Client: A phenylalanine set among methionines marks this site on the SCP-2 family sterol carrier protein of an Oceanospirillaceae bacterium. What suits it in an antibody?

Target: MAVADIMSRLAGAFNADAADDLEATFQFKIDGDDDFYISIADENCTAAVGEHDDPDITMIMDVDTLTAIVSGELDGMQAFMTGRLQAEGDVMLGTRIGQLFDLD

Starting Fv: VH: QVQLVQSGAEVKKPGASVKVSCKASGYTFTKHSINWVRQATGQGLEWMGWMFPKRGRSGYAQKFQGRVTMTRNTSISTAYMELSSLRSEDTAVYYCARPTLLGRSGSTSVLDVWGQGTTVTVSS VL: QSVLTQPPSVSAAPGQKVTISCSGSSSKLEDLLFYWYQQLPGTAPKLLIYSNNQRPSGIPDRFSGSKSGTSATLGITGLQTGDEADYYCGTMYLDDDLQIVFGGGTKLTVL

Computed backbone of the complex, before any changes:
């Protein structure tokens, strides 16, 4: 699955009700594919290819791991805890992804 | 060239508070968390919590919840740890530490860069 | 009790090898990554091993790590008097919030 398709699925799966007053930028760094980021503000979600200047959290994984998380085959928190996914910055924001996006 | 430089030794009485500073250099301060770890004389390492400078969010170890506050001043790239209601068992060396992402399959919060430590002595 | 248990001390002669164990008591630790620190007297901890068995740049290959289930092992070969230090294992786990935990430490004496 290409990163562009995954970005579209994440943006389309956004649960605005779960966002409350959250303002955060999630940077995804994908080994062997494009990097992208998702910005959440005012209960809206936008996605863009590339690297954000000031993300709140940076998540690093290969494309297979990202695909498995988006398809619901791999729990993102388990990937984080077992090292298939690395995170830097406000790493506890990563626990919000399952609430913010309806990926099942 | 990433460096964390801490404030000097402190002597406090029981019931007081102490505020230790940790000045960061060699990197963009707002992009990495700062963790605090303490070590009493002859004892092991004890993690106290983390703080992310961009928004000032923090998480504390349960043992210190309610007594510790971790803050920062981003304009001078400095993190702070304040511990209140001090007791003699709070006598320790207090370290700030920053995680580094290592390798492609590493852990997310491997503490790699450490400050020199700040000795806090609590005595009556 | 400590979540991670290490022997309080180990000793061996120069040139020998030693292992230091780090035993977890909870099945929650089964798939987690372990790291190891060396603390020379009067200094801050120095990272030796991350992700169970990886060495940061500058750490010689006579230091090695391994993991089996909830237990981790640090191996040191070709012991030198400069290896005399305290050694700590550590891991990160989730218990409502993200937590970092260290073992109690092991004092290595080189005789």
């Amino acid at each position: 699955m290409a990163v562009a398709d995954i970005m579209s699925r994440l943006a389309g799966a956004f649960n605005a009700d779960a966002a409350d007053d959250l303002e955060a930028t999630f940077q995804f760094k994908i080994d062997g594919d494009d990097d992208f980021y998702i910005s959440i503000a005012d209960e809206n979600c936008t996605a863009a290819v590339g690297e954000h200047d000031d993300p709140d959290i940076t998540m690093i994984m290969d494309v297979d791991t990202l695909t498995a998380i988006v398809s619901g085959e791999l729990d993102g928190m388990q990937a984080f805890m077992t090292g298939r996914l690395q995170a830097e910055g406000d790493v506890m924001l990563g626990t919000r992804i399952g609430q913010l996006f309806d990926l099942d | 060239q990433v460096q964390l430089v801490q404030s000097g030794a402190e002597v406090k009485k029981p019931g007081a508070s102490v505020k230790v500073s940790c000045k960061a250099s060699g990197y963009t301060f707002t992009k990495h968390s700062i963790n605090w770890v303490r070590q009493a004389t002859g004892q092991g390492l004890e993690w106290m919590g983390w703080m992310f400078p961009k928004r000032g969010r923090s998480g504390y170890a349960q043992k210190f919840q309610g007594r510790v506050t971790m803050t920062r001043n981003t304009s001078i790239s400095t993190a702070y740890m304040e511990l209140s209601s001090l007791r003699s068992e709070d006598t320790a060396v207090y370290y700030c530490a920053r995680p580094t992402l290592l390798g492609r399959s590493g852990s997310t919060s491997v503490l790699d860069v450490w400050g020199q430590g700040t000795t806090v002595t609590v005595s009556s | 009790q400590s979540v991670l248990t290490q022997p309080p001390s180990v000793s061996a002669a120069p040139g020998q090898k030693v292992t230091i164990s780090c035993s977890g008591s909870s099945s929650k630790l089964e798939d987690l990554l372990f790291y190891w620190y060396q603390q020379l007297p009067g200094t801050a901890p120095k990272l030796l091993i991350y992700s169970n068995n990886q060495r940061p740049s500058g750490i010689p290959d006579r230091f090695s790590g391994s993991k089996s289930g909830t237990s981790a092992t640090l191996g040191i070969t070709g012991l030198q008097t400069g290896d005399e230090a305290d050694y700590y294992c550590g891991t990160m786990y989730l218990d409502d919030d993200l937590q970092i935990v260290f073992g109690g430490g092991t004092k290595l004496t080189v005789l």

Consultant: That is F80, near M77, M81 and M92. Binder residues are labelled heavy or light and numbered sequentially along each chain; unlabelled ones are the target's. All structures and binding effects here are computed judgments, not measurements.

Client: Light L32 rests against M81. What does light L32N do?

Consultant: It is predicted to improve binding and enters the working design. Asparagine only grazes M81, while heavy W50 gains V91 and heavy F52 trades D56 for V91 and M92, so the benefit may be indirect.

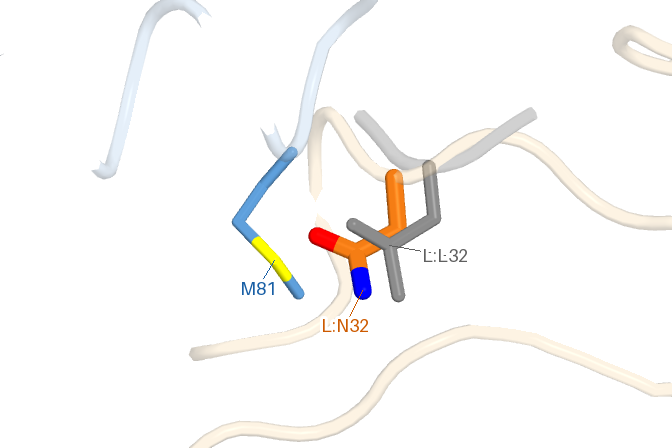
Light L32N beside M81, with the old side chain gray, the new one orange and target residues blue. These views use one predicted model apiece and draw its polar contacts as dashes; the text follows the consensus of the predictions, so the two can differ.

Client: And heavy R57V+L101F? The arginine pairs with D90 and touches L93; the leucine meets Q86 and E88.

Consultant: This variant is a poorer predicted binder and is dropped. Phenylalanine reaches I60 and E88, but valine cannot form the D90 salt bridge. Lost charge is a plausible cause, though neither edit is isolated.

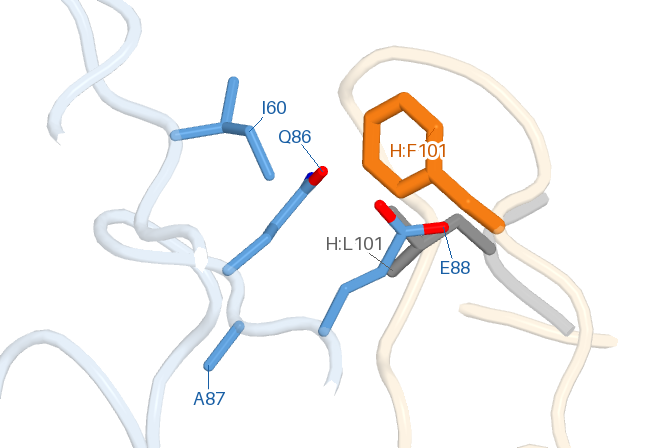
Heavy L101F with I60, Q86, A87 and E88.

Client: Heavy T108 lies against F80, Q86 and A87. What about heavy T108L?

Consultant: That is expected to hurt, so threonine stays. Leucine exchanges F80 for E88, and heavy L101 loses Q86. An acid is probably a poor neighbor for the larger, greasier side chain.

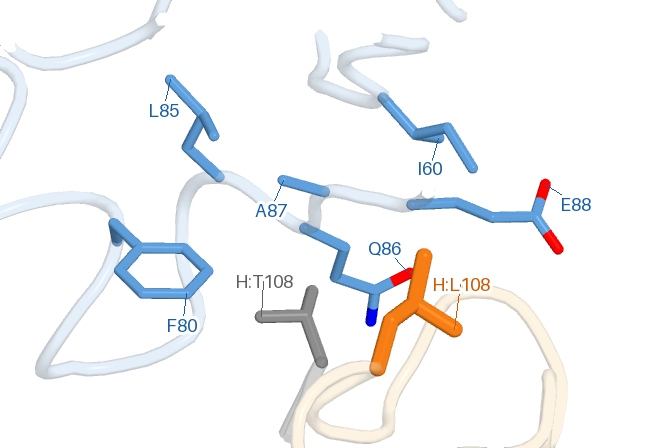
Heavy T108L amid F80, Q86, A87 and E88.

Client: Suppose heavy L101P replaces the leucine on Q86 and E88?

Consultant: It is predicted to be tolerated, without displacing the working design. Proline scarcely reaches E88, but heavy L102 picks up I60, Q86 and A87, apparently compensating.

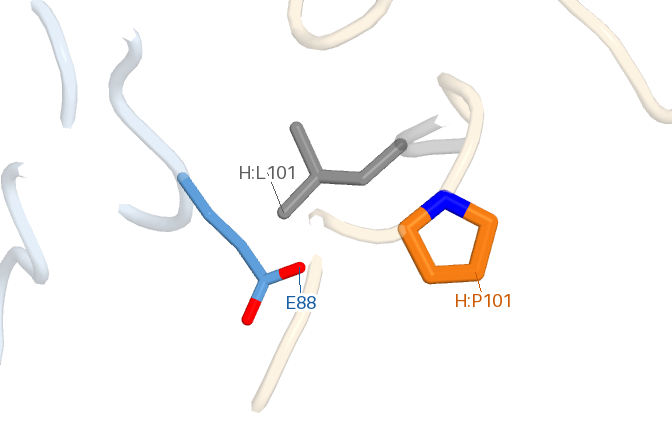
Heavy L101P near E88, with the old binder overlaid on the new pose.

Client: How about heavy S33Y + light M92G? The serine brushes G89, and the methionine contacts F80 and M81.

Consultant: The pair is predicted to be severely damaging and is discarded. No reliable pose emerges, so contacts cannot explain it. Crowding by tyrosine and lost methionine packing are both possible.

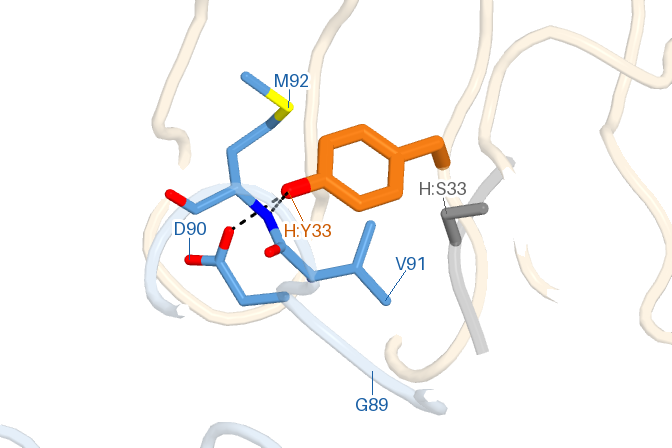
Heavy S33Y with G89, D90, V91 and M92.

Client: Take light M92W+L94Y, changing that same methionine and a leucine touching M77.

Consultant: Together they are predicted to boost binding, and both carry forward. Tryptophan keeps F80 and M81 and adds target M92; tyrosine spans M77, M81 and T95. Broad rings likely suit these flexible, nonpolar methionines, though the credit is joint.

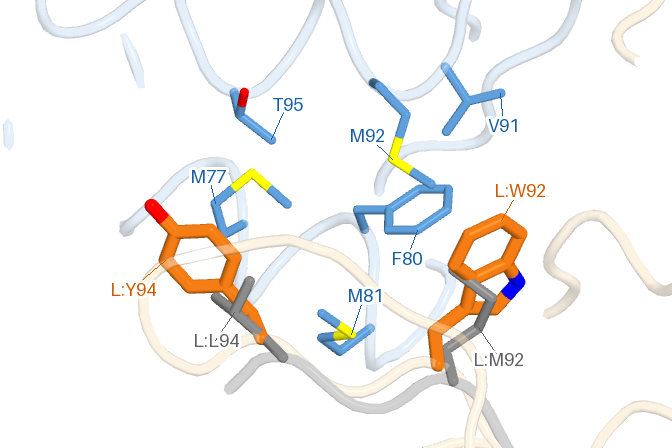
Light M92W+L94Y against target M77, F80, M81, M92 and T95.

Client: Light L98 contacts M77, F80, M81, M92 and T95. What happens with light L98G?

Consultant: Binding is predicted to diminish sharply, so leucine remains. Glycine retains only a faint touch on M92, and heavy W47 loses that residue. Removing the side chain probably leaves a hollow in the hydrophobic center.

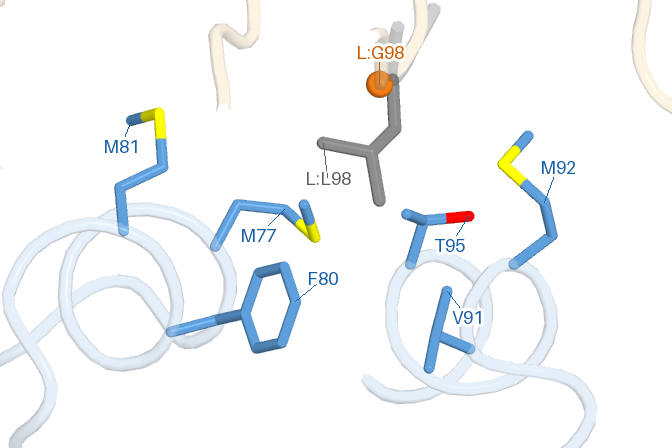
Light L98G facing M77, F80, M81, M92 and T95.

Client: And heavy G106N, where glycine shares a backbone hydrogen bond with G83?

Consultant: Predicted binding is about level, and the working design stands. The bond survives, presumably because it needs only main-chain atoms.

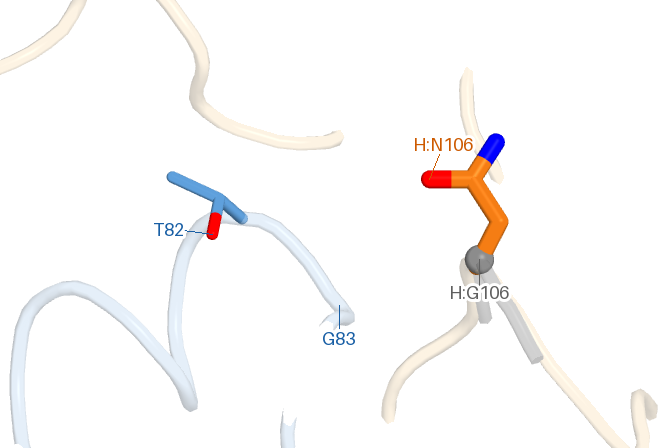
Heavy G106N beside T82 and G83.

Client: What of heavy S109G + light Y94H? The serine skims A87; the tyrosine covers M77, M81 and T95.

Consultant: That is a far poorer predicted binder, and neither edit stays. Glycine still skims A87, histidine misses T95, and heavy-chain backbone bonds to G83 and Q86 disappear. A looser heavy loop or the smaller, more polar ring could be responsible.

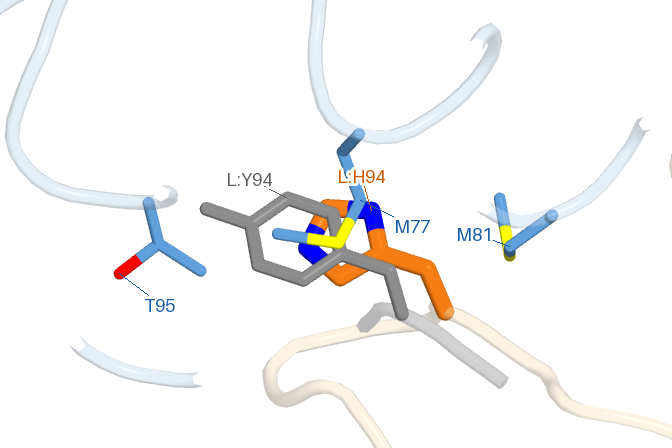
Light Y94H with M77, M81 and T95.

Client: Consider light W92Q+Y93W. The existing tryptophan sits on F80, M81 and M92, while the tyrosine hardly reaches M81.

Consultant: These are predicted to impair binding greatly and are left out. Glutamine loses target M92, and the new tryptophan remains marginal. Putting a polar amide against the hydrophobic patch may be the cost, but the edits are not separated.

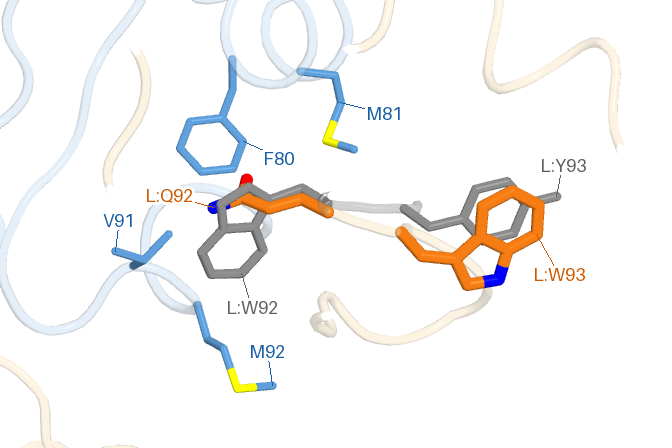
Light W92Q+Y93W near target F80, M81, V91 and M92.

Client: And heavy P99L+S107G? The proline has no consistent target contact, and the serine grazes G83 and Q86.

Consultant: The combination is predicted to be advantageous and joins the working design. Leucine now meets V91, while glycine stays peripheral. Extra hydrophobic contact may help, as might a more flexible loop.

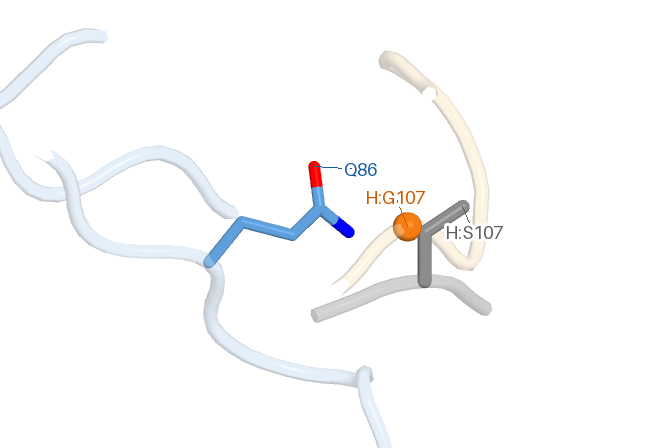
Heavy S107G beside Q86.

Client: What about heavy L101V + light D31L? The heavy leucine touches Q86 and E88, the light aspartate T82.

Consultant: They are expected to hurt badly, so both are set aside. Valine keeps its neighbors and adds A87, and the new leucine still meets T82. Heavy R57 loses L93, but the contacts do not readily explain so large a drop.

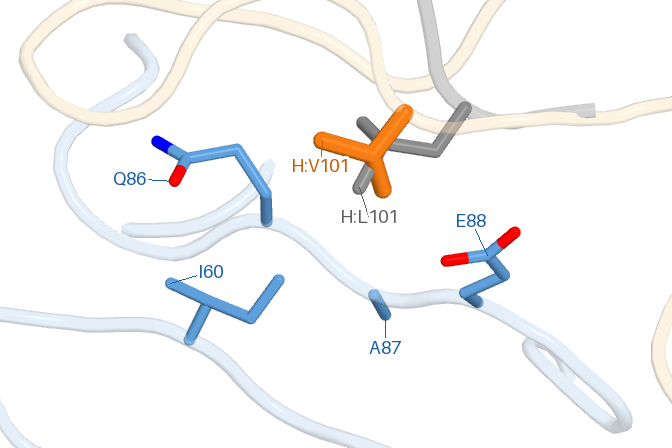
Heavy L101V with I60, Q86, A87 and E88.

Client: Heavy S109 now hydrogen-bonds to the backbone of A87. How does heavy S109F fare?

Consultant: It is predicted to be highly damaging, and serine stays. There is no dependable pose to inspect. Phenylalanine cannot make that side-chain bond and is probably too bulky here.

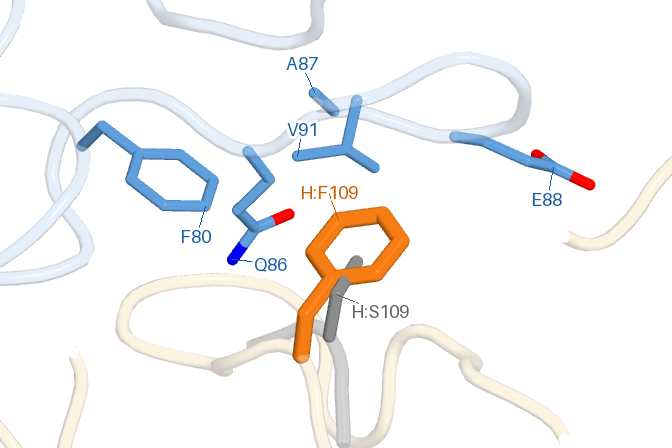
Heavy S109F among F80, Q86, A87, E88 and V91.

Client: And heavy R57T + light W92V? The arginine bridges D56 and D90 and touches L93; the tryptophan covers F80 and M92.

Consultant: A much poorer predicted binder results, leaving the working design unchanged. Threonine offers a hydrogen bond to D90 instead of salt bridges, and valine keeps only F80. Either loss could matter, even with heavy R55 picking up D90.

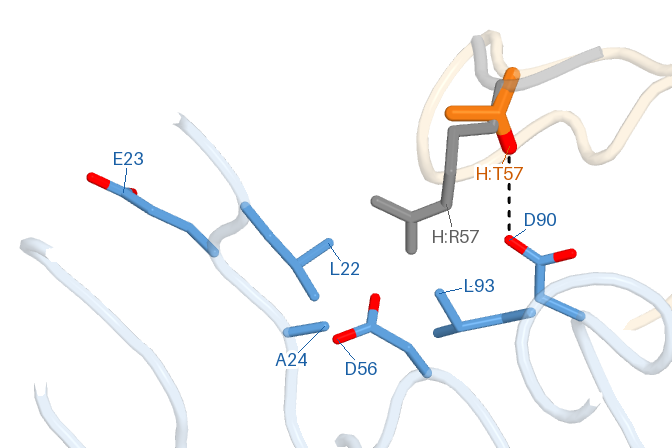
Heavy R57T near E23, D56, D90 and L93.

Client: What about heavy W50M + light Y94I? That tryptophan leans on M92, the tyrosine on M77 and M81.

Consultant: The pair is predicted to be tolerated but is not adopted. Methionine contacts V91 and M92, and isoleucine preserves M77 and M81, suggesting that nonpolar packing can substitute for rings at these positions.

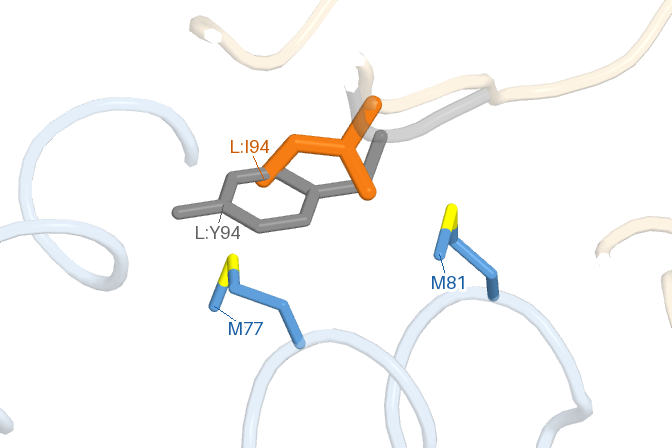
Light Y94I against M77 and M81.

Client: Which design comes out best overall?

Consultant: The one with heavy P99L+S107G and light L32N+M92W+L94Y, a far better predicted binder than the start.

Its sequence: VH: QVQLVQSGAEVKKPGASVKVSCKASGYTFTKHSINWVRQATGQGLEWMGWMFPKRGRSGYAQKFQGRVTMTRNTSISTAYMELSSLRSEDTAVYYCARLTLLGRSGGTSVLDVWGQGTTVTVSS VL: QSVLTQPPSVSAAPGQKVTISCSGSSSKLEDNLFYWYQQLPGTAPKLLIYSNNQRPSGIPDRFSGSKSGTSATLGITGLQTGDEADYYCGTWYYDDDLQIVFGGGTKLTVL

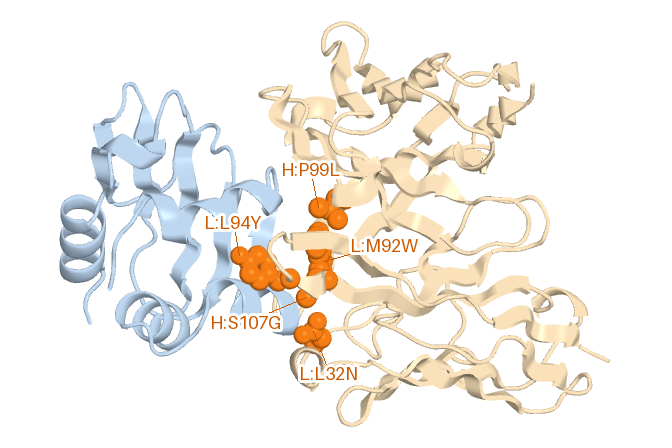
The whole final complex, target pale blue and binder pale orange, with side chains differing from the start as orange spheres.

Client: So what does this target want?

Consultant: The predictions favor hydrophobic cover over F80 and its methionines. Light L98 has the clearest support. Paired edits also point to tryptophan at light 92, tyrosine or isoleucine at light 94, and heavy L99 against V91. At light 32, asparagine is preferred to leucine.

Around that patch, the favored design sets heavy K54, R55 and R57 against acidic D54, D56 and D90, and keeps small hydroxyl side chains at heavy 108 and 109. The predictions argue against enlarging those two or stripping light L98 and, less certainly, against removing the charge at heavy 57 or shrinking light W92.